Substitutions in an antibody Fv designed against ferrous iron transport protein A

The target was bacterial ferrous iron transport protein A: MSDQCHLACSLLELSPGQEGVVDTLEVEPEDNGRLLRLGLTPGRRITLMRKGHGCIISTAGARIAIDERLAAKIYIVREEEIRQ

The starting Fv, numbered sequentially along each chain, was: VH: QVQLVQSGAEVKKPGASVKVSCKASGYSFAYYGISWVRQAPGQGIEWMGWIVPKDGKTNYAQKVQGRVTMTTDRSTSTAYMDLRSLRSDDTAVYYCARVILQERSSGGYTVDITVWGQGTTVTVSS VL: DVVMTQSPLSLPVTLGQPASISCRSSQSVVNSNGNNYLNWFQQRPGQSPRRLIYKASIRSSGVPDRFSGSGSGTDFTLKISRVEAEDVGFYYCMQGLESPLTFGGGTKVEIK

Folding the sequences together gives this model.
Amino acid sequence: MSDQCHLACSLLELSPGQEGVVDTLEVEPEDNGRLLRLGLTPGRRITLMRKGHGCIISTAGARIAIDERLAAKIYIVREEEIRQ
Amino acid sequence: QVQLVQSGAEVKKPGASVKVSCKASGYSFAYYGISWVRQAPGQGIEWMGWIVPKDGKTNYAQKVQGRVTMTTDRSTSTAYMDLRSLRSDDTAVYYCARVILQERSSGGYTVDITVWGQGTTVTVSS
Amino acid sequence: DVVMTQSPLSLPVTLGQPASISCRSSQSVVNSNGNNYLNWFQQRPGQSPRRLIYKASIRSSGVPDRFSGSGSGTDFTLKISRVEAEDVGFYYCMQGLESPLTFGGGTKVEIK
């Protein structure tokens, strides 16, 4: 029950094994460009693989490491509940 | 990007009602809560309640319980706060704010206020 | 209700000097996930509040790095390493762990 992404939450609030869809990237412009180049765009499905000081996520078959400060600024919603 | 735009200032007499709107943009409206708070002139910030657009769940502060109704319209991404039986001490700037809500295993919700609307001044004069 | 006590209530500072604001909660704001549900907001004169810090220590996008938050449990601090003229205004802490949401009484920062 706790730590579940029932509504929007940041990547830091997911638990390993949970998945969702990127809703917004509320980051500085330079970080936004880097995340977009890694394929982390609104609408992209992701799965949290591991959590520590930052996050390891899986998207489109690739594993991506996201540091803690950046992970706290990436907002996720459930796949079937993505924004219109 | 994420933005909340509120309706304009209101002047009311005691006993009237006011309905403030809050139009959201730049995010998936249904999945983030909307909290309402107010700030009387020269005073601190007082929480009034929140609503979840996805299912209409609300949580009202005790002080306004019974006089407030919070609603949303998902088709227009707009939240509303209706405060009835106004008194002079309801004079305040009213803010909507986008919140991240997460249900706790122990019951209740954690709340993070992320983005604020510009505010709506409501003046109640006798 | 969780009582949030800020100090000082008024903080006159010299430009370029550090400022420090304390916020104490009457009970822990740490959730079972280990996060502190503690926000800091800035309200400039005539403006709506904006979030500076969330989860006690994480700076919001667009907030200058001269702002930092620290603390855990019941004791929290907002620091401005070098106060600038645009930092004038009110600062509020808020706990988001327990209903009702509660705010500190505010700290007025002004240039002397």

All structures and binding effects described here were computed, and none was measured.

The first variant combined heavy Y31F and Y32V in CDR-H1 and was predicted to impair binding. F31 kept the backbone hydrogen bond to target A8 and the contact with V77, and also reached E81. Y32 had rested against target A8 and D23 and hydrogen-bonded to D23, whereas V32 only grazed A8. That loss was the likelier cause, although the pair did not separate the two effects. The starting design remained the baseline.

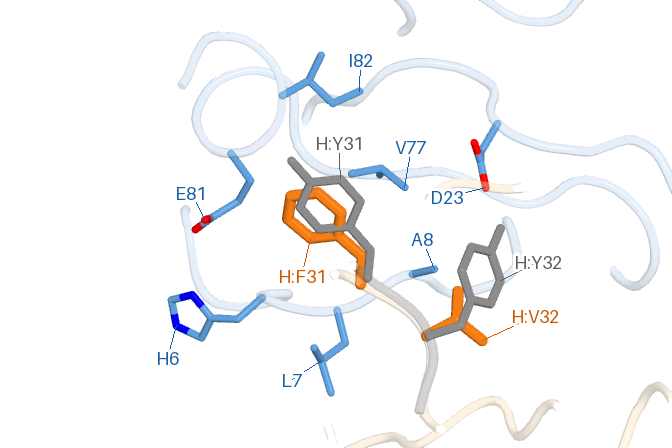
Heavy Y31F and Y32V near target A8, D23 and V77, with old side chains in gray, new ones in orange and target residues in blue. Each close-up shows one of several predicted models, with close polar atoms joined by dashes; the description keeps to bonds found in a majority of the models.

Heavy I100F, in CDR-H3, was computed to be unfavorable and was dropped. I100 lay against target Y75, and the phenylalanine additionally touched A8, C9 and E13. The extra contacts did not explain the result, though a rigid ring may have fitted this site less comfortably than an aliphatic side chain.

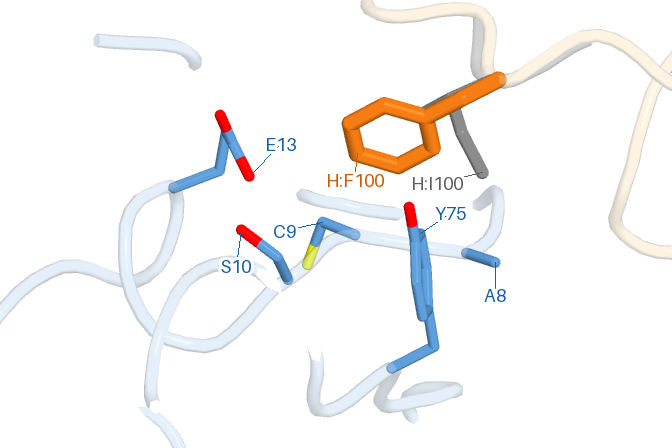
Heavy I100F with target A8, C9, E13 and Y75.

Heavy S28K in CDR-H1, together with light Y54W in the framework, gave a predicted loss. K28 replaced the serine's backbone and side-chain hydrogen bonds to target D23 with a salt bridge, and W54 lay against target S10 and A72, where the tyrosine had made little contact. The pose shifted, bringing heavy D112 near the like charge of target E13 and drawing light S61 away from target V27. Neither substitution could be blamed alone, and neither was kept.

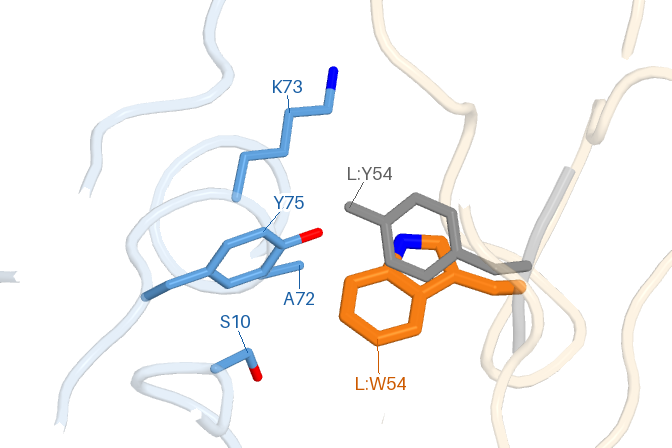
Light Y54W with target S10, A72, K73 and Y75.

Pairing heavy Y31N with light R59E, in CDR-L2, left predicted binding about the same. N31 retained the contacts with target A8 and V77 and added a hydrogen bond to D23. E59 kept the backbone hydrogen bond to target K73 and formed a salt bridge with R69. These additions may have been offset by a shift in pose that cost heavy S28 its backbone bond to target D23. The baseline was unchanged.

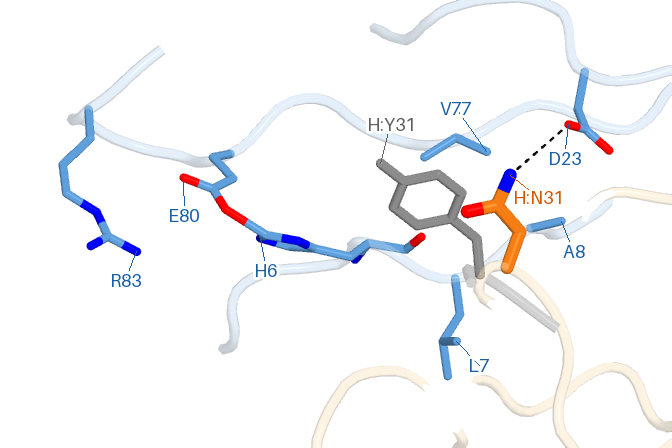
Heavy Y31N with target A8, D23 and V77.

Light R59A was predicted to be harmless but brought no gain and was not adopted. The hydrogen bond to target K73 came from the binder's backbone and survived, suggesting that the arginine side chain contributed little.

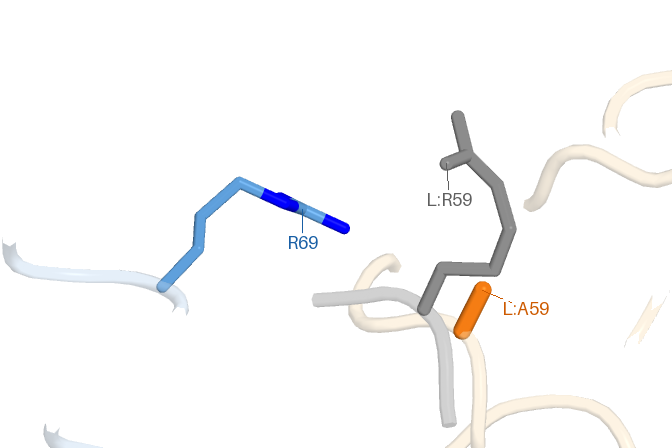
Light R59A with target R69.

Tested alone, heavy Y32V was expected to give a weaker binder. The valine again lost the contact and hydrogen bond with target D23 and scarcely reached A8. A new salt bridge from light R51 to target E26 evidently did not compensate. This substitution was thus sufficient for a predicted loss without Y31F, and it was discarded.

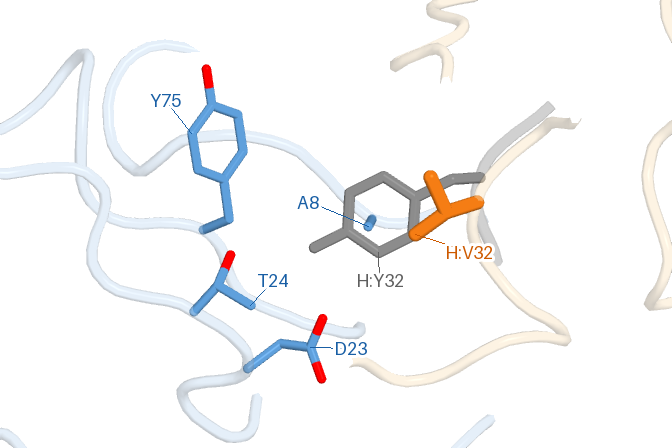
Heavy Y32V with target A8, D23 and Y75.

Heavy S28V was computed to be neutral and was not retained. The valine kept the backbone hydrogen bond to target D23 and traded the hydroxyl's bond for close contact with D23 and V77, apparently an even exchange.

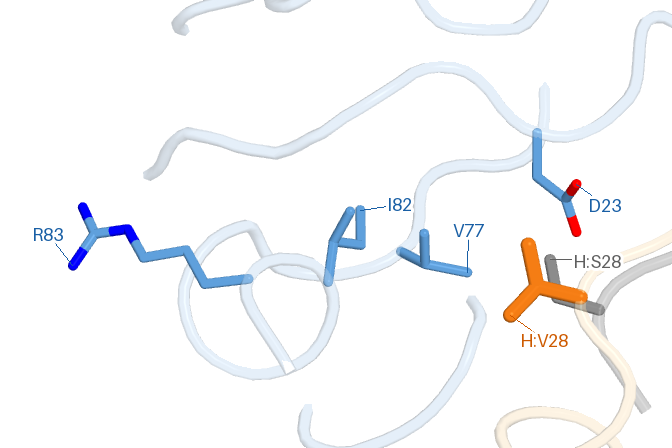
Heavy S28V with target D23 and V77.

Heavy Y32T was predicted to be severely harmful and was rejected. The complex could not be modelled reliably, so no new contacts could be assigned. Threonine has a hydroxyl but is presumably too short to stand in for a tyrosine spanning target A8 and D23.

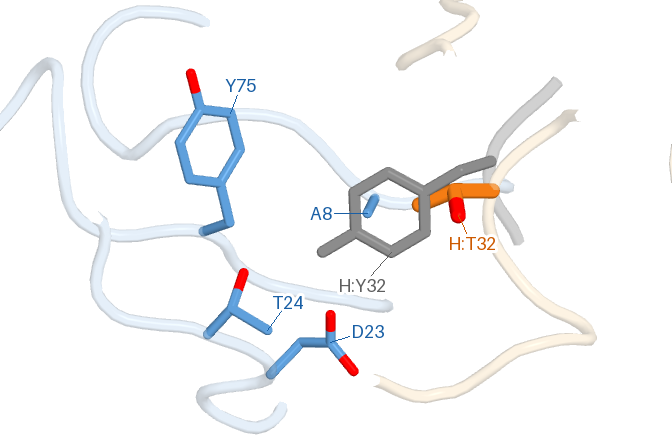
Heavy Y32T with target A8, D23 and Y75.

Heavy E103K in CDR-H3, combined with light R59P, was predicted to improve binding. E103 had no consistent partner, whereas K103 rested against target H6. P59 gave up the backbone hydrogen bond to target K73, as might be expected of a residue without an amide hydrogen. Elsewhere, heavy Y32 gained contacts with target Y75 and V77, while heavy Y31 gained target L7 but lost its backbone bond to A8. The benefit may have come from this resettling and could not be assigned to either substitution. Both entered the baseline.

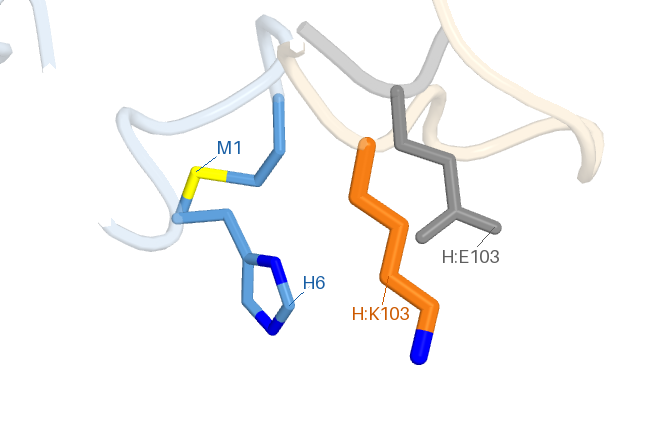
Heavy E103K with target M1 and H6.

Heavy Y109E, in CDR-H3, made little predicted difference and was set aside. The tyrosine had only brushed target H6 and the glutamate made no lasting contact, so there was probably little to lose.

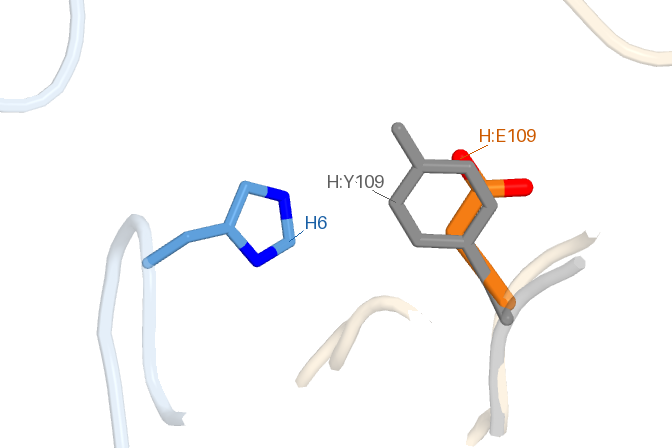
Heavy Y109E with target H6.

Light S60A, in CDR-L2, produced a predicted gain and joined the baseline. Serine and alanine both had only marginal contact with target K73, so the local contacts offered no explanation. Heavy T114 came to lie against target Y75 and light K55 lost close packing with target E13, suggesting an indirect effect on how the Fv was seated.

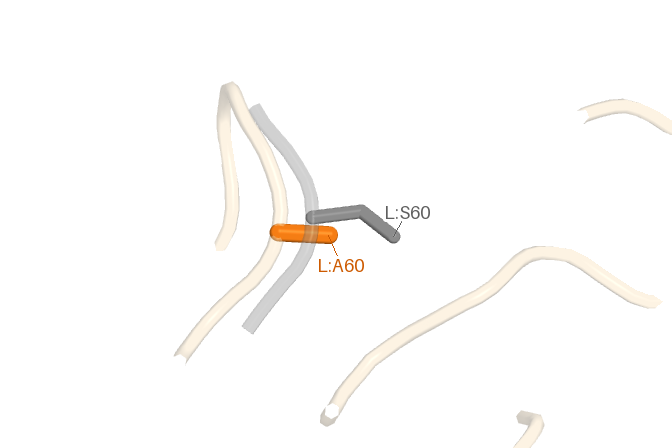
Light S60A, with no target residue close enough to be drawn.

Heavy Q102H, in CDR-H3, was computed to be neither favorable nor unfavorable. The histidine preserved the glutamine's contacts with target D3, Q4 and E13, and added contact with C5 and a hydrogen bond to E13. Either polar side chain seemed adequate between these residues, and Q102 stayed.

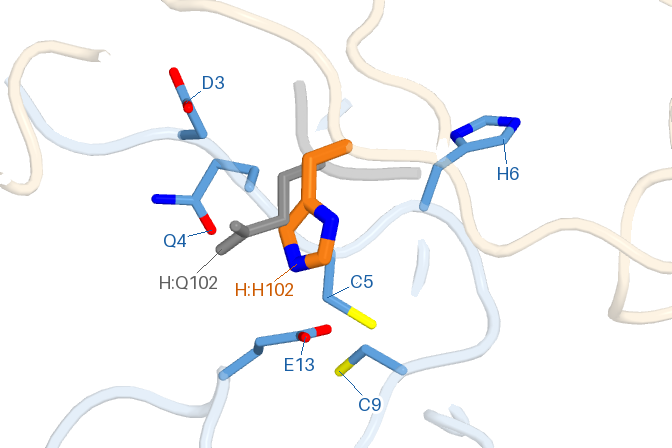
Heavy Q102H with target D3, Q4, C5 and E13.

With light Y37M in CDR-L1, the Fv was expected to be a stronger binder. The tyrosine had grazed target D3, and the methionine had no persistent target contact. However, light N31 now lay against target D3, light S32 hydrogen-bonded to its backbone, and heavy S105 touched target M1. Removing the ring may have let the target's N-terminus settle between the loops. M37 was carried forward.

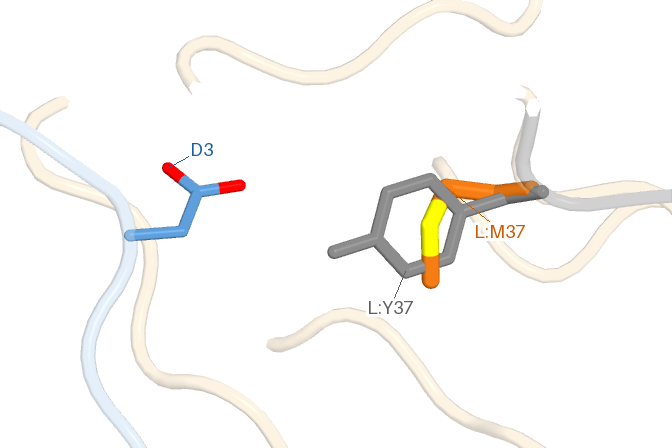
Light Y37M with target D3.

The reversion heavy K103E was predicted to be harmless, with no gain, so K103 was kept. Both residues formed a backbone-to-backbone hydrogen bond with target Q4, and the glutamate also touched and hydrogen-bonded to H6. Charge therefore seemed unimportant here. This hinted that light R59P had mattered more in the earlier pair, although the baseline had since changed.

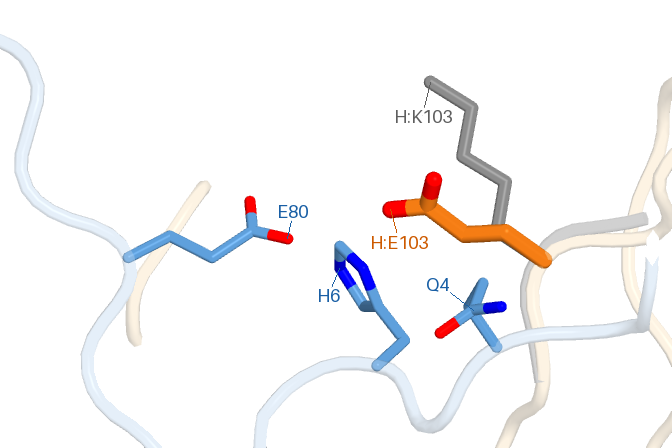
Heavy K103E with target Q4 and H6.

Predicted binding was essentially unchanged by heavy I100V, which was not adopted. Valine touched target A8, C9 and Y75, just as isoleucine did in this baseline. Together with I100F, this suggested a preference for a compact, branched aliphatic residue.

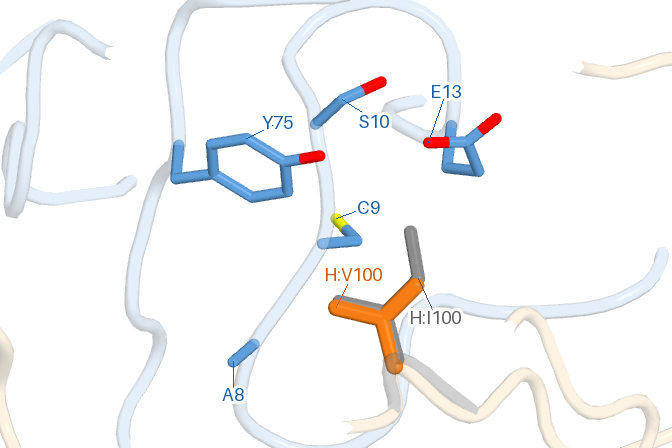
Heavy I100V with target A8, C9 and Y75.

Heavy Y32K gave a large predicted loss and was rejected. The tyrosine had lain against target A8, D23, Y75 and V77 while hydrogen-bonding to D23. Lysine still reached A8 and Y75 and formed a salt bridge with D23, but lost V77. Nearby, heavy S28 lost its backbone bond to target D23 and heavy Y31 its hydrogen bond to target E79. A flexible charged chain apparently could not replace the broad ring, which may also have steadied CDR-H1.

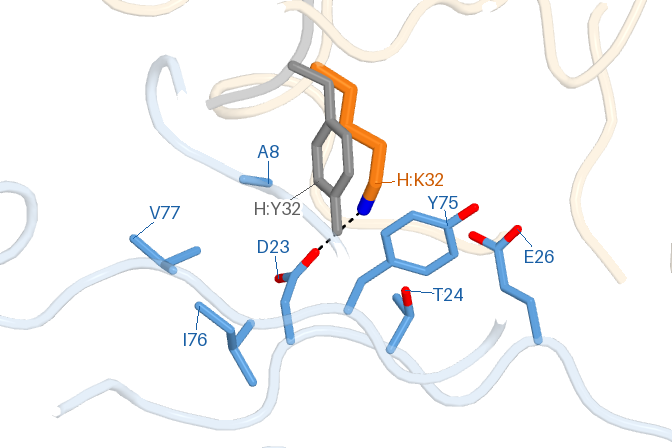
Heavy Y32K with target A8, D23, Y75 and V77.

Heavy S105Y, in CDR-H3, was computed to be neutral and was left out. The tyrosine kept the contact with target M1 but exchanged a hydrogen bond to the M1 backbone for one from its own backbone to D3. Light S32 lost its bond to the target D3 backbone, so the changes may have cancelled.

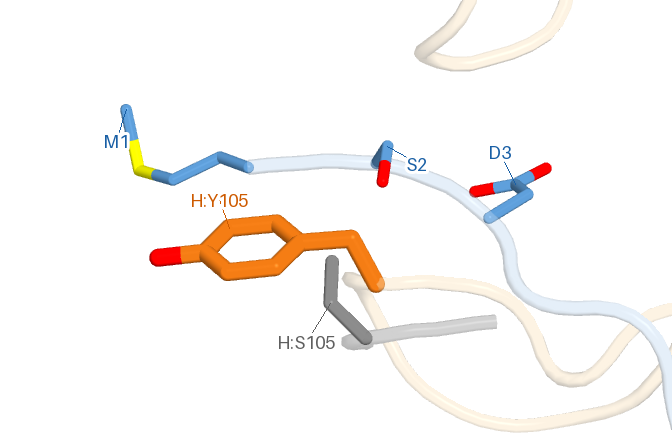
Heavy S105Y with target M1, S2 and D3.

Heavy R104T, in the same loop, had no appreciable predicted effect, and the baseline stood. Both residues lay against target D3 without a salt bridge, suggesting that the arginine's charge added little.

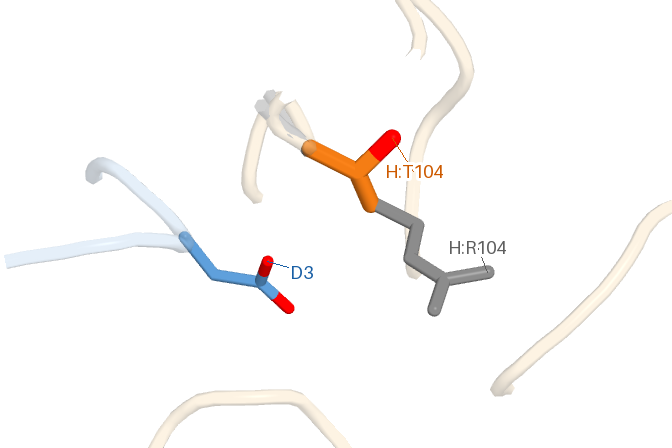
Heavy R104T with target D3.

The best design carried heavy E103K and light Y37M, R59P and S60A. Its interface was modelled with confidence, and it was expected to be a much stronger binder than the starting Fv.

Its sequence was: VH: QVQLVQSGAEVKKPGASVKVSCKASGYSFAYYGISWVRQAPGQGIEWMGWIVPKDGKTNYAQKVQGRVTMTTDRSTSTAYMDLRSLRSDDTAVYYCARVILQKRSSGGYTVDITVWGQGTTVTVSS VL: DVVMTQSPLSLPVTLGQPASISCRSSQSVVNSNGNNMLNWFQQRPGQSPRRLIYKASIPASGVPDRFSGSGSGTDFTLKISRVEAEDVGFYYCMQGLESPLTFGGGTKVEIK

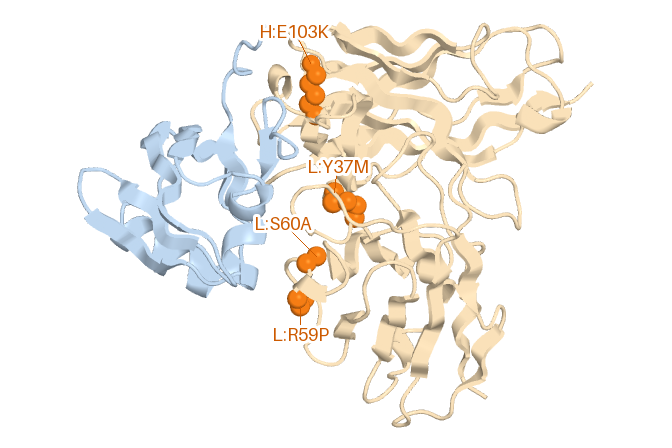
The whole final complex, with the target in pale blue, the binder in pale orange and side chains that differ from the start as orange spheres.

Overall, the predictions favored tyrosine at heavy 32, covering target A8, Y75 and V77 and hydrogen-bonding to D23, and isoleucine or valine at heavy 100, against target A8, C9 and Y75. Serine or valine suited heavy 28, where the backbone bond to target D23 persisted with either. Salt bridges from heavy R98 to target E26 and light K55 to target E13 were present in both the starting and final models, though neither was tested by substitution. The target's N-terminus was held by CDR-H3, partly through backbone bonds that probably explained the tolerance at heavy 103, and by the small polar residues at light 31 to 33 around target D3.

At the periphery, the predictions favored methionine over tyrosine at light 37, alanine over serine at light 60 and, less certainly, proline at light 59. They argued against valine, threonine or lysine at heavy 32, phenylalanine at heavy 100, and the pairing of heavy K28 with light W54. An added salt bridge or contact was not in itself enough for a predicted gain.